Interviewer: The target is the hydrogenase 3 maturation endopeptidase HyCI, from the TACK group: MAFERRNNTGLIEKKLRNWFSDAQRVVLAGIGNPIRKDDFVGVKIIRHLKNRSSTSVYAIECETIPESFIDSIEKFKPTHILVIDAALLNLKPGSARLLNLIEMAKLPAISTHTLPLKIFCEYLKKTTGAKIALLAIQPGDTNFGEGLTAELEKTAKKLANLLLKILP

Our starting minibinder is: SRRRRRRRVRAEFERQLESLRSQLSPSQYPFGVFVIDRLFELLDDDDDDDDDDEDDREAYAYLHSILPNLAAIAQR

Predicted structure:
């Protein structure tokens, strides 16, 4: 039986379903720089789903200034906050992992994203009491330029559709 | 000493944040305080007796970027 290839996509799906199992009010925060190719993947995922999700979901294109949304996130009173961002996972491009705050703290710095993002998440956990996780996506190319690589465009659409199936 | 210099630099950032207070929202001012507290906590917790001013420079660069961003957000 050839279970391994089919189970890789199913593994992230199973982790997301488990993590969202008691979710009632969900914030999705897409992080990324629009002029750094695959670094924009978090925002692209939000763009694919935000007009298709329910009123129980607050989907935000944060780009590089997530701190500008702290007031609106707190007013939303989320039970869950999922941050979506590119991260160096030492995996093939398009691979995704669901990381808690402890696992997020262990990631190598990609740029200046890791420290600001960690502090942002710590603050929101303190003020909202929400469960917080990072959906981390391995980029292929983060050089100067617009547009995702073909592999990351495919991943962004796949993950957006997956999230739409799972979200309340 | 490095600790004495850090306290002086921290006080400068605290003064800058306080000068913005009337422009900041109820969530933005406490977030600014949290960032300052958390960054200097991380710098002070380094058991290696941080000899490398590069770590301090990275933290200060982040502080210099976040304070203007908060002020710009407050102006809408």
């Amino acid at each position: 039986m050839a279970f391994e290839r089919r189970n890789n996509t199913g593994l992230i799906e199973k982790k997301l379903r488990n993590w969202f199992s008691d979710a009632q009010r969900v914030v999705l925060a897409g992080i990324g720089n629009p002029i750094r190719k695959d670094d924009f993947v978090g925002v692209k995922i939000i763009r694919h789903l935000k007009n298709r999700s329910s009123t129980s979901v607050y989907a935000i294109e944060c780009e590089t200034i997530p701190e500008s949304f702290i007031d609106s996130i707190e007013k939303f009173k989320p039970t869950h906050i999922l941050v979506i961002d590119a991260a160096l996972l030492n995996l093939k491009p398009g691979s995704a992992r669901l990381l808690n705050l402890i696992e997020m703290a262990k990631l190598p710095a990609i740029s200046t994203h890791t420290l600001p993002l960690k502090i942002f998440c710590e603050y929101l956990k303190k003020t909202t009491g929400a469960k917080i996780a990072l959906l981390a996506i391995q980029p292929g190319d983060t050089n100067f330029g617009e547009g995702l690589t073909a592999e990351l465009e495919k991943t962004a659409k796949k993950l957006a559709n997956l999230l739409l199936k799972i979200l309340p | 000493s490095r600790r004495r210099r850090r306290r002086r630099v921290r006080a400068e950032f605290e003064r800058q944040l306080e000068s913005l207070r009337s422009q900041l929202s109820p969530s933005q001012y406490p977030f600014g305080v949290f960032v300052i507290d958390r960054l200097f906590e991380l710098l002070d917790d380094d058991d290696d007796d941080d000899d490398d001013d590069e770590d301090d420079r990275e933290a200060y660069a982040y502080l210099h970027s976040i304070l203007p961003n908060l002020a710009a957000i407050a102006q809408r």

Where do they meet?

Designer: The binder's second and third helices cover a mostly helical site. Target Ile70, Leu115, Pro116, Ile119, Phe120 and Tyr123 offer hydrophobic surface, bordered by acidic Glu67, Asp71, Glu74 and Glu122. All structures and binding effects here are computed estimates, untested by experiment.

Interviewer: Take S27G/Q28G/L70N. Ser27 hydrogen-bonds to target Asp71, Glu74 and Tyr123, while Gln28 and Leu70 graze target Asp71 and Glu67. Would binding change?

Designer: Yes, it is predicted to weaken. None of the replacements holds a contact, and binder Ser25 loses its bond to target Asp71. Adjacent glycines may loosen the second helix.

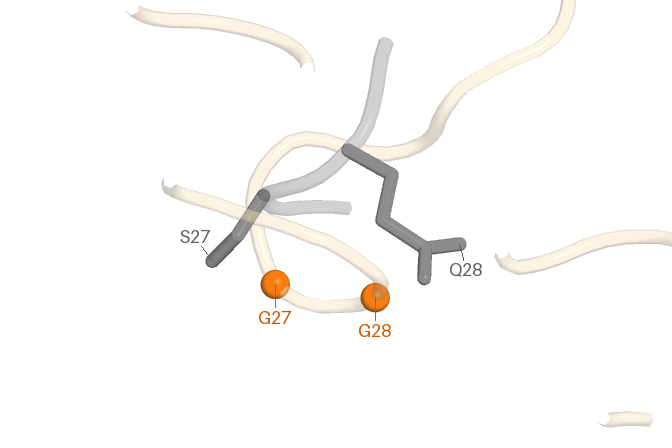
S27G and Q28G, with the old binder overlaid on the new pose, old side chains gray and new orange; target residues, blue elsewhere, are too distant to draw. Only one of the repeated predictions is pictured each time, with dashes for its possible hydrogen bonds; the discussion ignores those that don't recur across predictions.

Interviewer: In F31S/Y62I/L70G, Phe31 starts against target Glu67, Ile70, Phe120 and Tyr123, Tyr62 against Pro116 and Ile119, and Leu70 near Glu67. How does this compare?

Designer: Far behind in the predictions, with no reliable pose. Removing both rings probably strips away much of the hydrophobic contact.

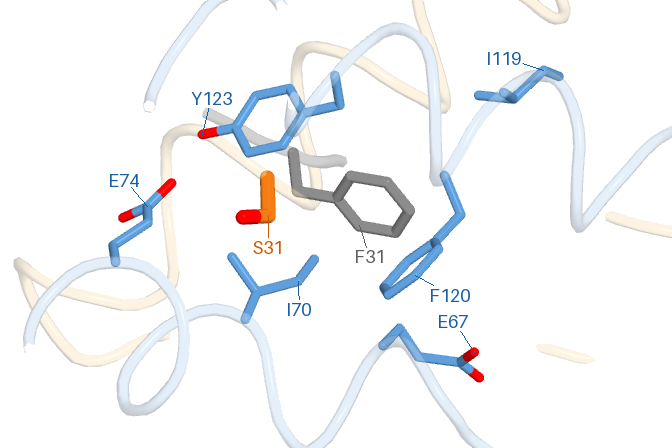
F31S overlaid on the earlier pose, with target Glu67, Ile70, Phe120 and Tyr123.

Interviewer: Both serines in S25D/S27K/I66K hydrogen-bond to target Asp71, and Ile66 lies against target Glu67. Should we expect improvement?

Designer: No, expect a decline. The pose shifts and all three positions disengage. Asp25 may repel that acidic edge.

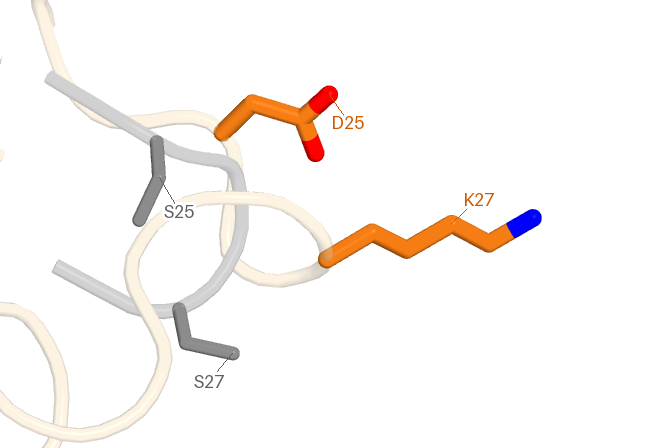
S27K and S25D, with the old binder overlaid on the new pose and no target residue near enough to draw.

Interviewer: Would P30S/D44A/I66L alter binding? Pro30 brushes target Tyr123, Asp44 has no partner, and Ile66 meets target Glu67.

Designer: Yes, predicted binding strengthens, making this the working design. Ser30 rests against target Tyr123 and hydrogen-bonds to it, Leu66 keeps Glu67, and Ala44 stays uninvolved. Each replacement suits a helix better, which may help, but credit cannot be divided.

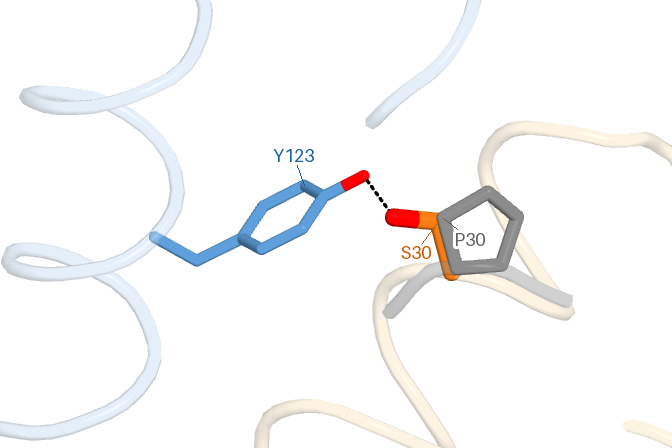
P30S beside target Tyr123.

Interviewer: How does E58R/L66K/I73V stack up? Glu58 skims target Ser111, Leu66 touches Glu67, and Ile73 touches Glu67 and Ser68.

Designer: Behind the working design, as modeled. Lys66 gains a salt bridge to target Glu67 and a backbone bond to Thr64, while Arg58 just reaches Ala109. But binder Val73 and Asn69 both lose target Glu67, perhaps outweighing the gains.

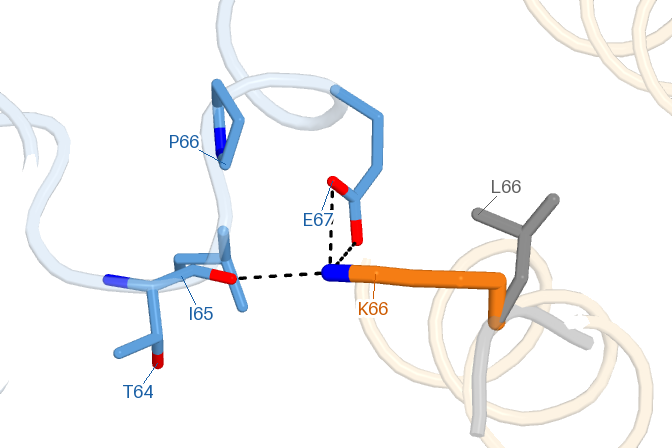
L66K with target Thr64, Ile65, Pro66 and Glu67.

Interviewer: Would you expect a gain from S30Y/F34V/E58K? Ser30 bonds to target Tyr123, Phe34 spans Ile119, Glu122 and Tyr123, and Glu58 skims Ser111.

Designer: No, expect a large decline. Tyr30 touches target Tyr123 without bonding, Lys58 has no partner, and Val34 hardly reaches the target. Valine is probably too small to replace the ring.

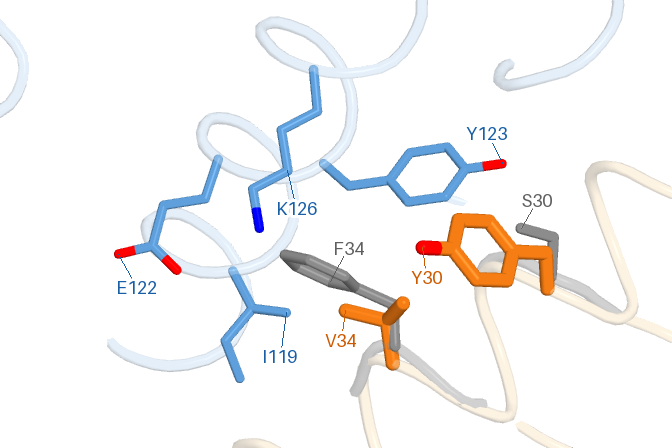
F34V and S30Y with target Ile119, Glu122, Tyr123 and Lys126.

Interviewer: F34L/R38K/Y62D replaces that same ring, Arg38 with its salt bridge to target Glu122, and Tyr62 on target Pro116. Any difference?

Designer: Yes, much weaker predicted binding. Leu34 and Lys38 keep target Ile119 but lose Glu122. Asp62 sits against target Leu115 and Pro116, likely a costly place for a charge.

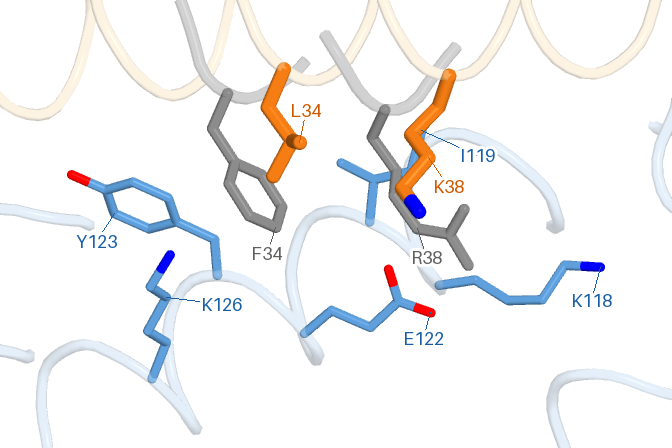
F34L and R38K with target Lys118, Ile119, Glu122 and Tyr123.

Interviewer: Where does F34Y/L39E/E58M stand? Phe34 and Leu39 share target Ile119, Leu39 also covers Leu115, and Glu58 skims Ser111.

Designer: Far behind, by prediction. Tyr34 keeps target Ile119 and Tyr123 and hydrogen-bonds to Glu122, but Glu39 nearly disengages and Met58 finds nothing. An acid facing hydrophobic surface is a plausible cause, so tyrosine itself may be tolerable.

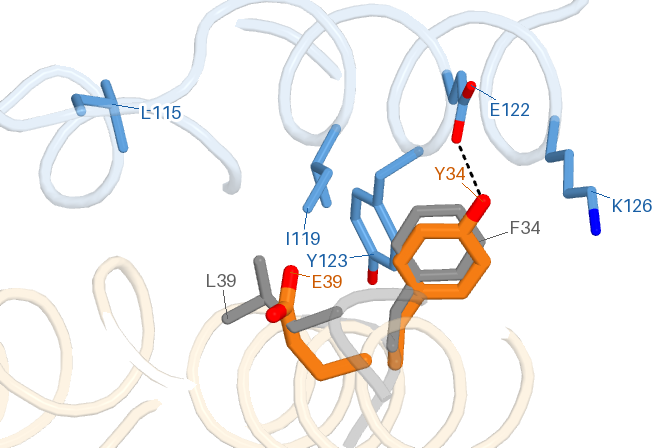
F34Y and L39E with target Leu115, Ile119, Glu122 and Tyr123.

Interviewer: Should R4E/S30A/D55N help? Only Ser30 has a steady partner, target Tyr123.

Designer: No, expect no meaningful change, so the working design stays. Glu4 and Asn55 make no contact. Ala30 still touches target Tyr123, suggesting the serine's hydrogen bond is dispensable.

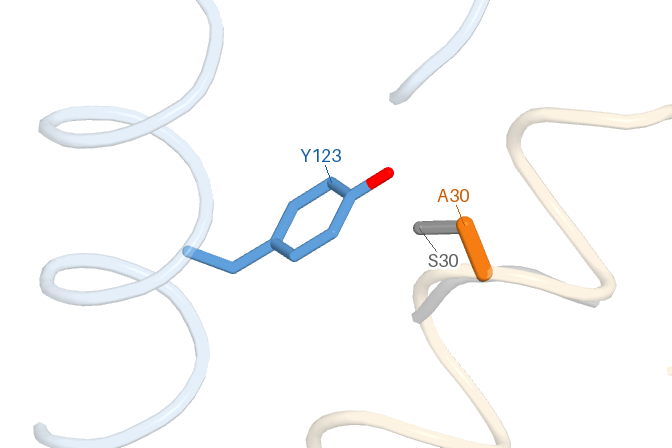
S30A beside target Tyr123.

Interviewer: Would S27V/F31V/L39V bind differently? Ser27 bonds to target Asp71, Glu74 and Tyr123, Phe31 nestles by Ile70 and Phe120, and Leu39 covers Leu115 and Ile119.

Designer: Yes, far more weakly in the model. Val27 loses those bonds, Val31 loses target Glu67 and Phe120, and Val39 only grazes Ile119. Short, branched valines probably underfill the interface and strain the helix.

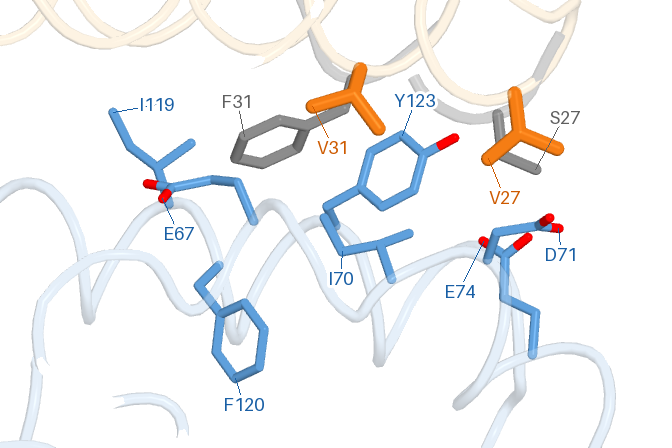
F31V and S27V with target Glu67, Ile70, Asp71, Glu74, Phe120 and Tyr123.

Interviewer: How does S30N/F34Q/Y62L compare? Ser30 and Phe34 share target Tyr123, and Tyr62 rests on target Pro116.

Designer: It is predicted to trail badly. Leu62 touches target Leu115 and Pro116, but Asn30 and Gln34 contact only Tyr123. Polar glutamine seems a poor cover for target Ile119.

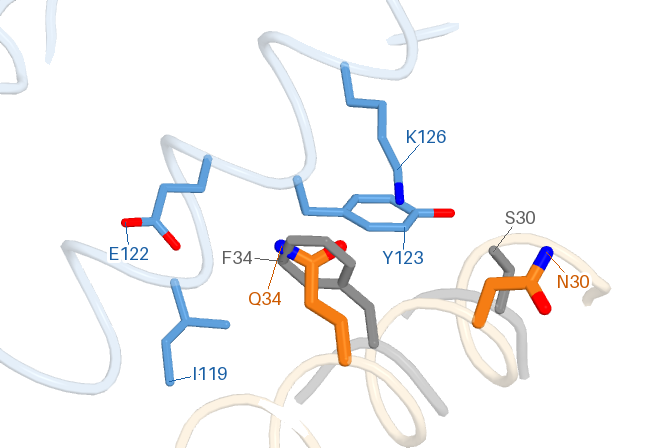
F34Q and S30N with target Ile119, Glu122, Tyr123 and Lys126.

Interviewer: Should we expect improvement from F34L/R38Q/L39A? All three original residues touch target Ile119, and Arg38 pairs with Glu122.

Designer: No, expect a steep decline. No dependable pose emerges, plausibly because hydrophobic bulk and the charge pairing disappear together.

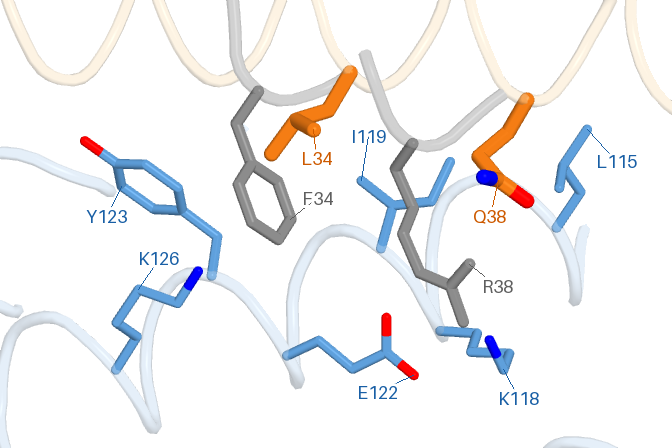
F34L and R38Q with target Leu115, Ile119, Glu122 and Tyr123.

Interviewer: Would Q28I/V33A/E58I change binding? Gln28 and Glu58 lightly touch target Asp71 and Ser111 respectively, and Val33 has no partner.

Designer: Yes, it is predicted to strengthen, and this becomes the working design. Ile28 settles against target Asp71, Ile58 lies along the target loop at Ile110, Ser111 and Thr112, and Ala33 makes no contact. Firmer packing at both edges probably helps, though no edit is isolated.

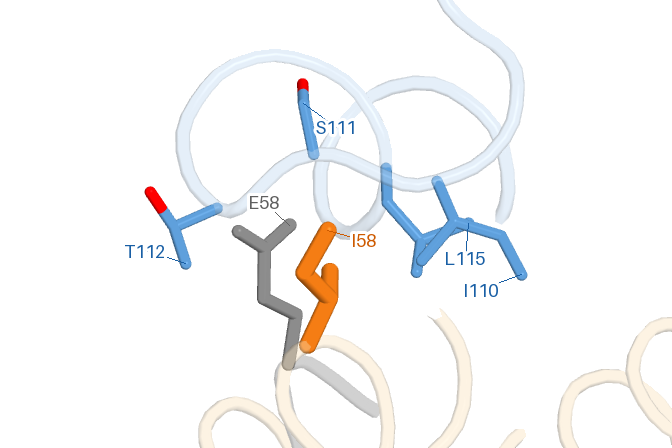
E58I with target Ile110, Ser111, Thr112 and Leu115.

Interviewer: How does D50P/D55Y/P68A measure up? Asp55 now touches target Ile110, while the others have no partner.

Designer: Roughly level in predicted binding, so it is not kept. Tyr55 makes the same contact, and Pro50 and Ala68 add none, which may explain the tie.

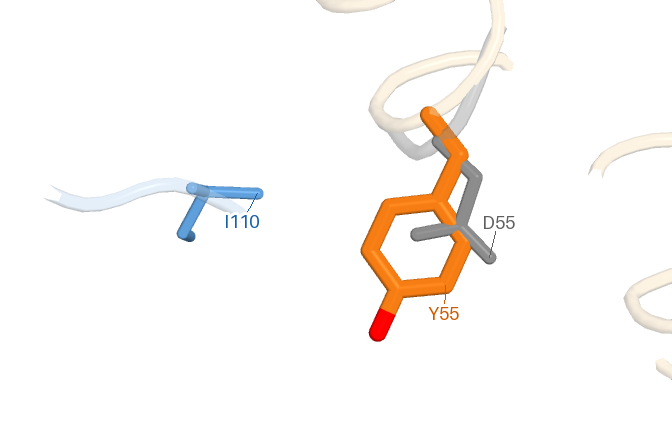
D55Y beside target Ile110.

Interviewer: Would you expect F31L/R38T/L43S to help? Phe31 reaches target Phe120 and its neighbors, Arg38 pairs with Glu122, and Leu43 brushes Ile110.

Designer: No, expect a large drop. Leu31 keeps its other partners but misses target Phe120, Thr38 loses the salt bridge, and Ser43 detaches. The smaller side chains apparently lack reach.

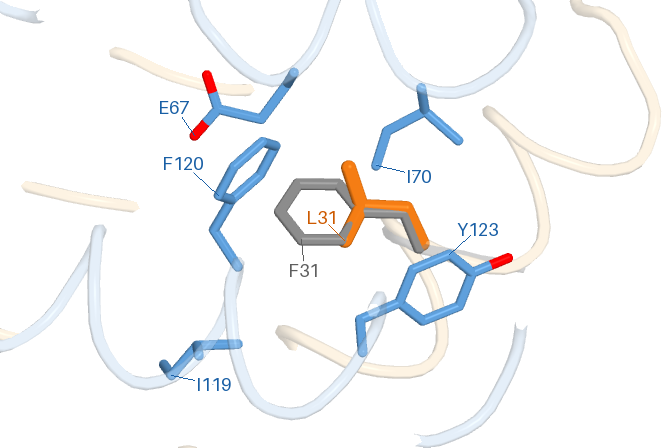
F31L with target Glu67, Ile70, Phe120 and Tyr123.

Interviewer: In S27A/A61G/N69L, Ser27 and Asn69 hydrogen-bond to target Glu74 and Glu67 respectively, and Ala61 has no partner. Would binding differ?

Designer: Yes, the prediction is weaker. Ala27 keeps only a backbone bond to target Tyr123, and Leu69 touches Ile65 and Glu67 without bonding. The acids probably prefer polar partners, and Gly61, still without contact, may soften its helix.

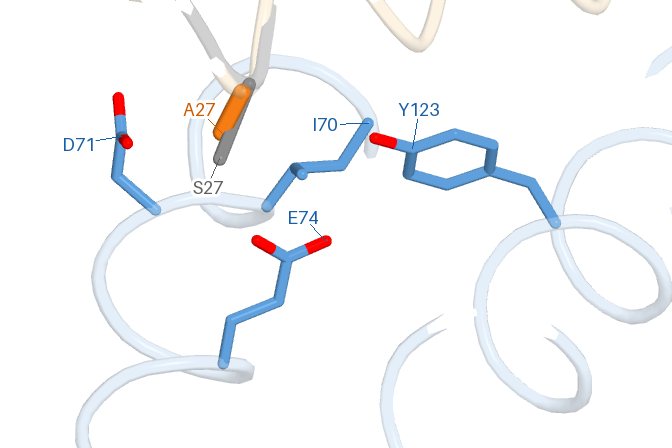
S27A with target Ile70, Asp71, Glu74 and Tyr123.

Interviewer: Which design comes out best?

Designer: The one combining P30S/D44A/I66L with Q28I/V33A/E58I. It has a confidently modeled interface and is predicted to bind far better than the start: SRRRRRRRVRAEFERQLESLRSQLSPSIYSFGAFVIDRLFELLADDDDDDDDDEDDRIAYAYLHSLLPNLAAIAQR

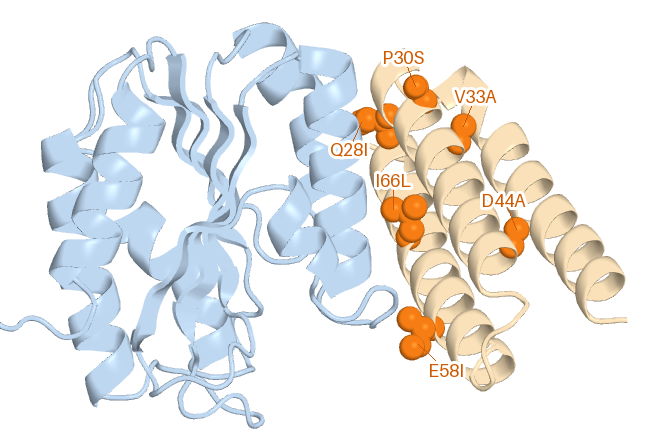
The final complex, with the target pale blue, the binder pale orange and changed side chains as orange spheres.

Interviewer: What does this target want from a binder?

Designer: The predictions favor a large hydrophobic center: binder Phe31 against target Ile70, Phe120 and Tyr123, Phe34 across Ile119 and Tyr123, Leu39 over Leu115 and Ile119, and Tyr62 on Pro116. Around it, they favor polar partners for the target's acids: Ser25 for Asp71, Ser27 for Glu74, Arg38 for Glu122 and Asn69 for Glu67. Nonpolar side chains at binder positions 28, 58, 66 and 73 fill out the edges, and position 30 accepts serine or alanine.

Since edits come in groups, individual roles remain inferences. Still, the predictions argue against shrinking the central side chains, placing acids at binder positions 39 or 62, adding helical glycines, or giving up the bonds to the acidic rim.